Designing a minibinder against SEC23

The target was protein transport protein SEC23 from Sclerodermatineae, possibly a single domain of it.

Target sequence: MPLLGTKSSPELFQGDCSQVRTFLDHYDQLCTFHNVTSDQEMVTSILQYCNTRVREIIEGMPHFHTPDWVRLKASLLCYFDADIFDERFFERDLKSLVL

Starting binder: SREKRRRIAELLEELRELLAELAEGDPDVDAKRISKAFYEIEEVIGDDEVLKRILARIMKKYLEFYLNVPKERLAEALKETIRMIDRFIEALSQ

Computed backbone of the complex, before any changes:
């Protein structure tokens, strides 16, 4: 896996929602190219491309500790992708809870 | 179920407290503990899509502010996340 700051490496991921898909796609391609296919290696190796705050967030996820790359990736896409459209659904969803 | 909603509300109150402590700079609370608290709630929610969307929106708001503000301004930045949690707890009680 390439060292951070080298030509082949992803840019340091700092949690920017506009970059999360590009970052994860690039990381997947690097894992495939370097034959890094075990869940343990994939969930551990991504931390080298993340800043301190993002690392702490990931280290709190269950799919990091019981390593499952597919589910960890899905969690990252779910939570880091900020979508302003969600604000309108938040109010609707809260109202739907009233019994 | 009523028991499931009560358990979720209890966990949300714990998450709220952790966020307040994180915002005050408590050395025993970091983003790792916040993530664990969110996932504990997600586990109780299970496959309830409405509850999952509500929790995901709160998590996204938390991350948006936590990742983009200096540590010394976290208290102000996290107020919106705490407000959203309070609204979720209120809705679960009705």
């Amino acid at each position: 896996m390439p060292l951070l700051g080298t030509k082949s490496s992803p840019e340091l991921f700092q949690g920017d929602c506009s970059q999360v898909r590009t970052f994860l796609d690039h990381y997947d391609q690097l894992c495939t190219f370097h034959n890094v296919t075990s869940d343990q290696e994939m969930v551990t190796s991504i931390l080298q491309y993340c800043n301190t705050r993002v690392r702490e967030i990931i280290e709190g996820m269950p799919h990091f500790h019981t390593p499952d790359w597919v589910r960890l990736k899905a969690s990252l896409l779910c939570y880091f992708d900020a979508d302003i459209f969600d604000e309108r659904f938040f109010e609707r969803d809260l109202k739907s809870l009233v019994l | 179920s009523r028991e499931k909603r009560r358990r979720i509300a209890e966990l949300l109150e714990e998450l709220r407290e952790l966020l307040a402590e994180l915002a005050e700079g408590d050395p025993d609370v970091d983003a790792k503990r916040i993530s664990k608290a969110f996932y504990e709630i997600e586990e109780v929610i299970g496959d309830d899509e409405v509850l999952k969307r509500i929790l995901a929106r709160i998590m996204k708001k938390y991350l948006e502010f936590y990742l983009n503000v200096p540590k010394e301004r976290l208290a102000e930045a996290l107020k919106e996340t705490i407000r959203m949690i309070d609204r979720f707890i209120e809705a679960l009680s009705q």

All structures and outcomes here were computed by a model, not measured in an assay.

The first mutant changed arginine 5 to alanine and leucine 92 to glutamate, which rendered the binder far less potent in the prediction. In helix 1, Arg5 had hydrogen-bonded to the backbone of the target's Leu97 and rested against Leu99, while Leu92 in helix 4 had grazed that same leucine. Neither replacement held a contact. Losing arginine's reach, or placing a charge near a hydrophobic patch, could have been responsible.

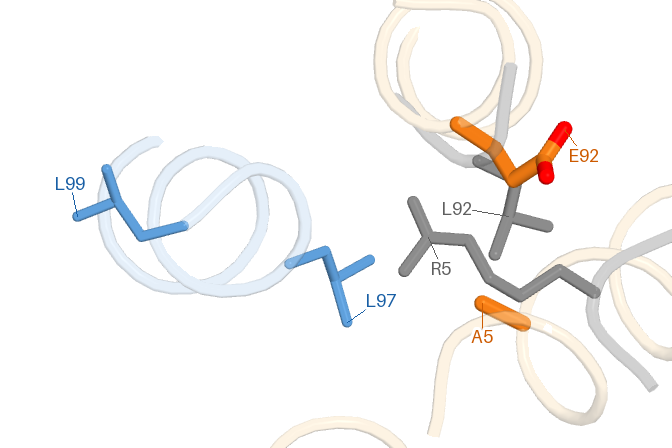
Arginine 5 to alanine and leucine 92 to glutamate by target Leu97 and Leu99, with old side chains gray, new ones orange and the target blue. Only one of the repeated predictions is pictured each time, with dashes for its possible hydrogen bonds; the text counts only contacts that most of the models share.

The variant with isoleucine 58 to tryptophan and methionine 59 to leucine, both in helix 3, was predicted to lose much affinity. Leu59 still lay against the target's Tyr79, but Trp58 only brushed Phe90, where isoleucine had packed. The binder's Ile54 also left target Phe90 and Leu94, suggesting that the bulky ring disturbed the helix's fit.

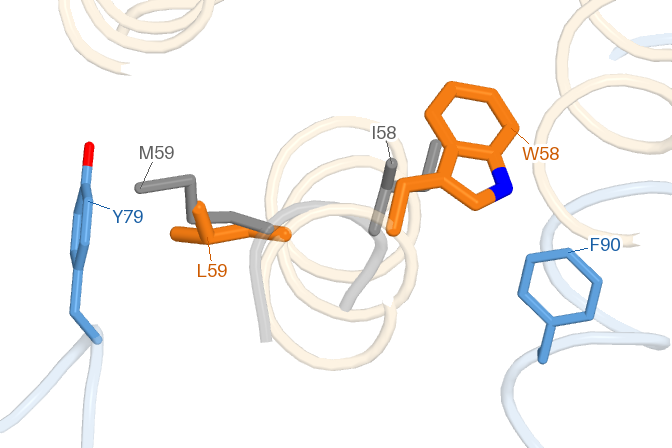
Isoleucine 58 to tryptophan and methionine 59 to leucine, with target Tyr79 and Phe90.

Swapping alanine 56 to lysine and lysine 61 to arginine in helix 3 strengthened predicted binding. Lys56 kept alanine's contact with the target's Tyr79 and added Cys78, and Arg61 reached Phe85 where lysine had found no steady partner. Long charged side chains can pack through their carbon stems, which may have helped. This mutant became the incumbent, the design to beat.

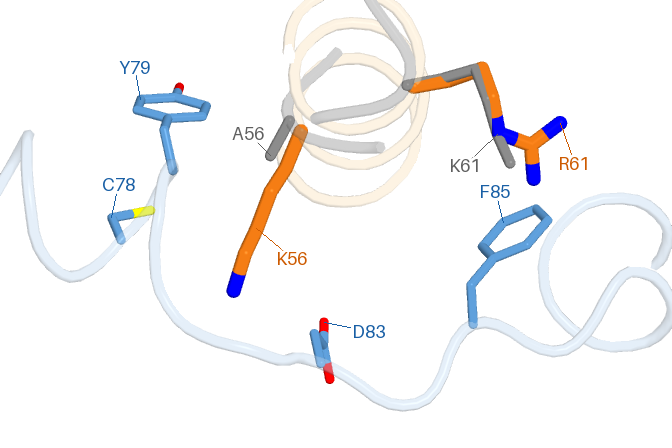
Alanine 56 to lysine and lysine 61 to arginine, with target Cys78, Tyr79, Asp83 and Phe85.

Lysine 32 to glutamate, tyrosine 39 to glycine, lysine 60 to phenylalanine and arginine 87 to glutamate together lowered computed affinity. Glu32 and Glu87 faced like charges at the target's Glu59 and Glu91, the latter formerly a salt-bridge partner. Gly39 gave up the ring's packing on target Met61, Pro62 and Tyr79, and Phe60 traded polar bonds to Asp81 and Asp83 for contact with Ala82. Any of these could have hurt.

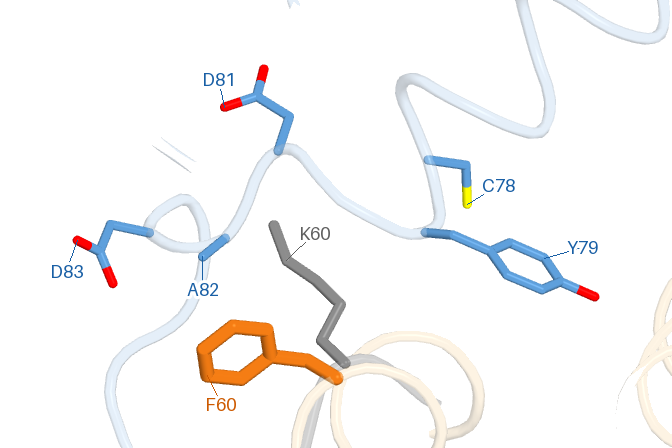
Lysine 60 to phenylalanine, with target Tyr79, Asp81, Ala82 and Asp83.

After valine 50 to threonine, the modelled interface was about as stable as before. Both similarly shaped side chains sat against the target's Asp93, so this spot in helix 3 apparently tolerated a hydroxyl. The incumbent stayed.

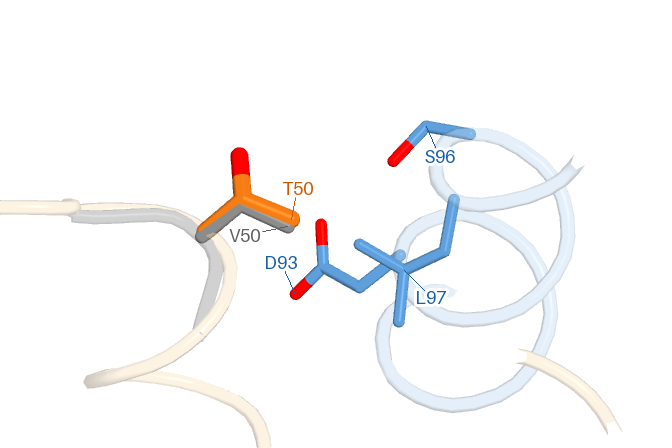
Valine 50 to threonine, with target Asp93, Ser96 and Leu97.

Given tyrosine 39 to phenylalanine, the model expected improved binding. This helix 2 ring kept its place on the target's Met61, Pro62 and Tyr79 and added Ser75, while the binder's Arg57 regained a salt bridge to target Glu87. The largely nonpolar site probably suited a ring with no hydroxyl to bury. The swap was carried forward.

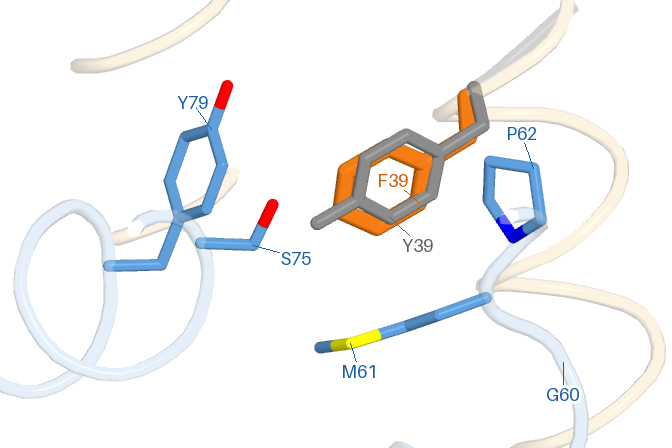
Tyrosine 39 to phenylalanine, with target Met61, Pro62, Ser75 and Tyr79.

Valine 69 to alanine left the binder's predicted potency essentially unchanged. This loop residue hydrogen-bonded to the target's Arg53 through its backbone, which alanine could do equally well. The incumbent kept valine.

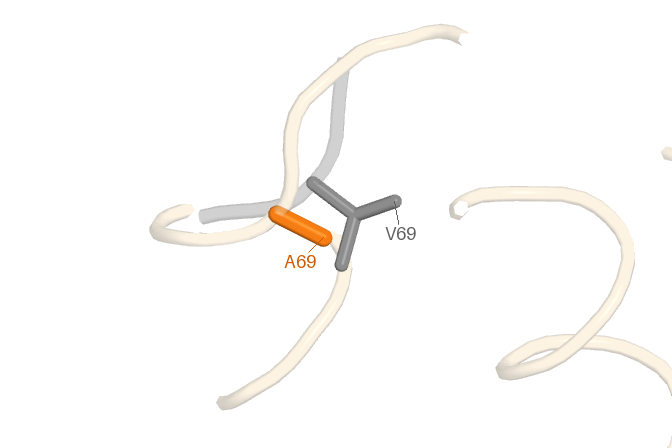
Valine 69 to alanine, with no target residue near enough to be drawn.

The mutant with leucine 67 to arginine and alanine 91 to leucine was expected to lose a great deal of affinity. Late in helix 3, Leu67 had nestled among the target's Gly15, Ile57 and Phe80, whereas arginine merely grazed Cys17. In helix 4, Leu91 kept target Leu94 but lost Leu97. A charge at a greasy site was a plausible cause, though crowding at 91 could have contributed.

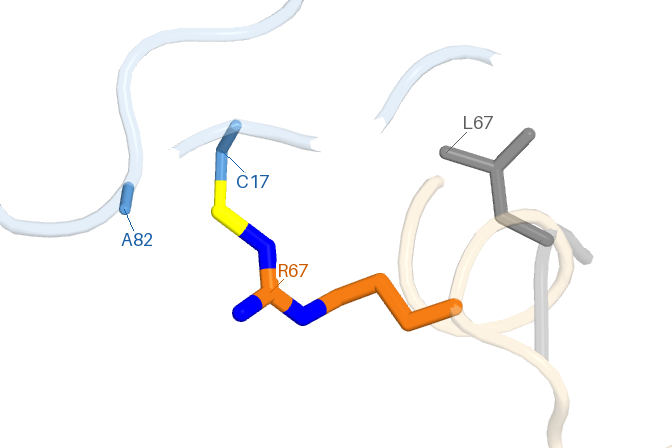
Leucine 67 to arginine, with the old binder overlaid on the new pose beside target Cys17 and Ala82.

Alanine 31 to lysine, lysine 60 to methionine, leucine 63 to tryptophan and leucine 67 to tyrosine greatly weakened predicted binding. The model could not place this binder reliably, so its contacts were unknown. Both leucines had fitted against the target's Ile57 and Phe80, and two large rings may have overfilled that space.

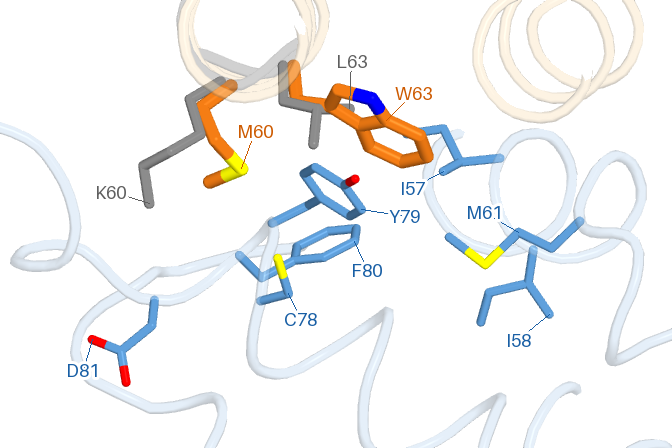
Lysine 60 to methionine and leucine 63 to tryptophan, overlaid on the earlier pose near target Ile57, Tyr79, Phe80 and Asp81.

With glutamate 42 to tyrosine, lysine 56 to leucine, lysine 60 to phenylalanine and tyrosine 66 to tryptophan, computed affinity fell sharply. The first three positions all lost contact with the target's Tyr79. Trp66 stayed on target Arg53 and Ile57 but lacked tyrosine's hydrogen bond to Glu56, and neighboring Leu67 slipped off target Ile57 and Phe80. The damage seemed spread over several sites.

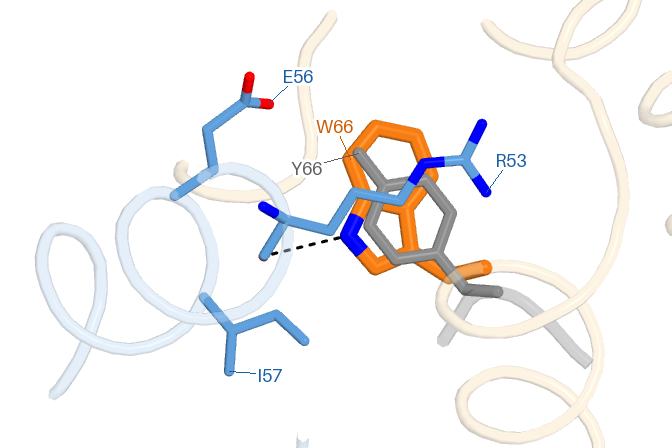
Tyrosine 66 to tryptophan, with target Arg53, Glu56 and Ile57.

After serine 35 to threonine, leucine 63 to isoleucine, glutamate 64 to arginine and valine 69 to alanine, the modelled interface was plausibly more stable. Thr35 in helix 2 exchanged a hydrogen bond to the target's Ile57 backbone for added packing on Met61. Ile63 and Ala69 preserved their predecessors' contacts. Unlike glutamate, Arg64 could donate hydrogen bonds, and it reached the backbone of target Gly15 and Phe80. No single swap could be credited, and all four entered the incumbent.

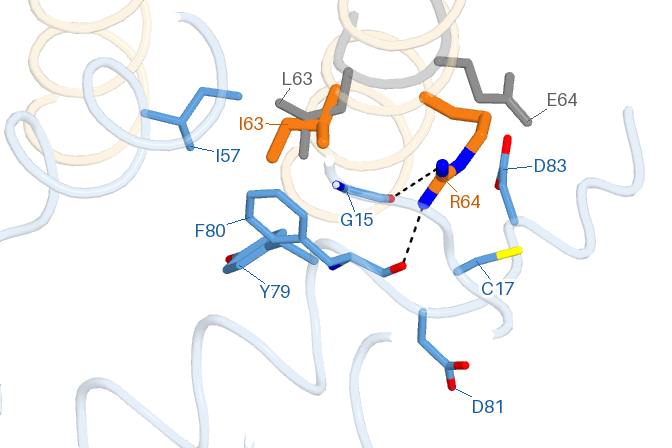
Leucine 63 to isoleucine and glutamate 64 to arginine, with target Gly15, Ile57, Tyr79 and Phe80.

Given arginine 61 to asparagine and alanine 69 to asparagine, the model expected about the same binding, and the incumbent stood. Asn69 kept the backbone bond to the target's Arg53. Asn61 lost arginine's salt bridge to target Asp83 and its packing on Phe85, and Arg64's hydrogen bonds vanished too, so those contacts appeared dispensable.

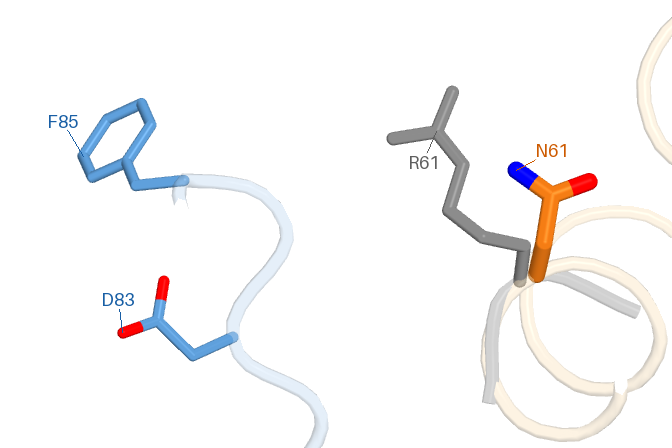
Arginine 61 to asparagine, with target Asp83 and Phe85.

Leucine 51 to tyrosine and leucine 67 to methionine made the binder neither more nor less potent in the prediction, and were not kept. Tyr51 in helix 3 still leaned on the target's Leu97. Met67 left target Gly15, Ile57 and Phe80 but lay against Arg53 and Val54, perhaps because a flexible nonpolar chain could find substitute packing.

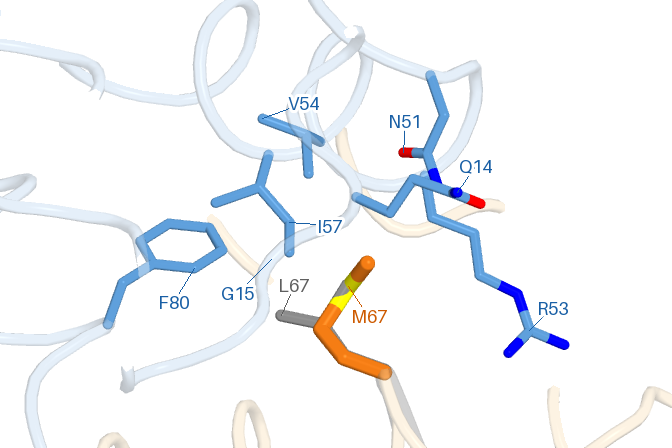
Leucine 67 to methionine, with target Gly15, Arg53, Val54, Ile57 and Phe80.

The variant with arginine 5 to methionine and threonine 35 to asparagine was predicted to lose affinity. Like alanine earlier, Met5 held neither of the target's Leu97 and Leu99. Asn35 gained a hydrogen bond to the target's Ile57 backbone but left Met61. Either loss could have mattered.

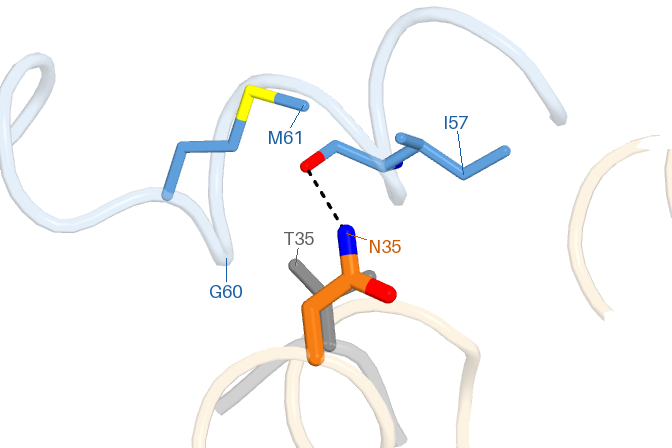
Threonine 35 to asparagine, with target Ile57, Gly60 and Met61.

Glutamate 42 to arginine, isoleucine 54 to alanine, methionine 59 to phenylalanine and leucine 92 to methionine left predicted binding much as it was, so the incumbent remained. Phe59 still covered the target's Tyr79, and positions 42 and 92 had little contact before or after. Ala54 surrendered target Asp93, Leu94 and Leu97, touching Phe90 instead. New salt bridges from the binder's Arg57 and Lys60 to target Asp93 and Asp81 may have compensated.

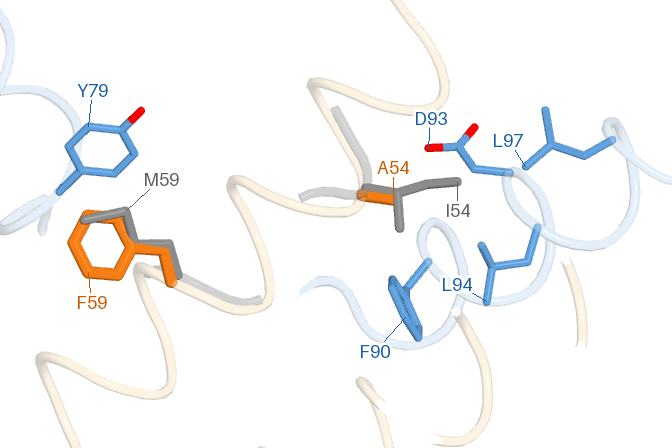
Isoleucine 54 to alanine and methionine 59 to phenylalanine, with target Tyr79, Phe90, Asp93, Leu94 and Leu97.

With valine 50 to leucine and arginine 57 to tryptophan, computed affinity held roughly level. Leu50 extended to the target's Ser96 and Leu97. Trp57 left target Phe85 but spread over Asp86, Phe89 and Phe90 and hydrogen-bonded to Asp93. Meanwhile the binder's Arg5 lost its contacts, possibly cancelling these gains. Neither swap was kept.

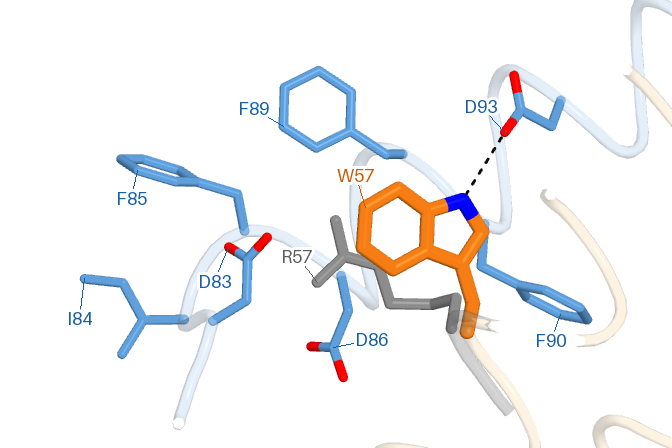
Arginine 57 to tryptophan, with target Phe85, Asp86, Phe89, Phe90 and Asp93.

The best design was therefore the incumbent carrying Thr35, Phe39, Lys56, Arg61, Ile63, Arg64 and Ala69. It was predicted to bind far better than the start, with a confidently modelled interface.

Final binder: SREKRRRIAELLEELRELLAELAEGDPDVDAKRITKAFFEIEEVIGDDEVLKRILKRIMKRYIRFYLNAPKERLAEALKETIRMIDRFIEALSQ

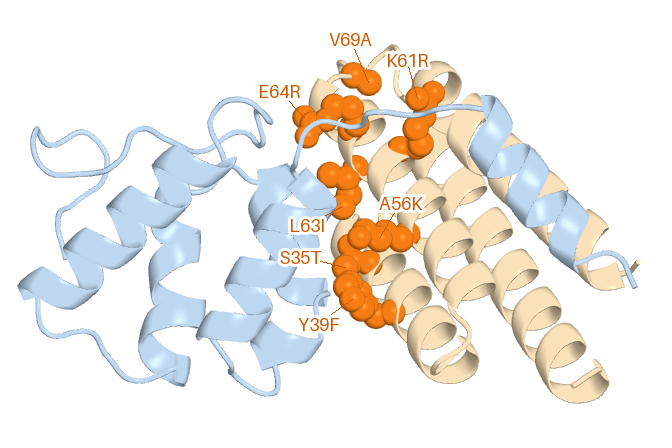
The final complex, with the target pale blue, the binder pale orange and side chains differing from the start as orange spheres.

For this target, the predictions favored close nonpolar packing. Against the target's Ile57, Tyr79 and Phe80, they favored medium-sized hydrophobic residues at binder positions 63 and 67. Against target Met61 and Pro62, they favored phenylalanine at 39, the only gain traced to a single swap, with threonine nearby at 35. The target's Phe90, Leu94 and Leu97 were covered by the binder's Ile58, Met84, Phe88 and Ala91, although the last two regions of helix 4 were little explored. Around this core, the best design used long basic side chains at binder positions 5, 56, 60, 64 and 87, and every mutant replacing Arg5 or Lys60 fared worse, always alongside other swaps.

Binder positions 50, 51, 57, 61 and 69 accepted substitutes. Judging from combined swaps, the predictions argued against large rings at 58, 63 and 67, charge at 67, glycine at 39, and acidic residues facing the target's Glu59 and Glu91.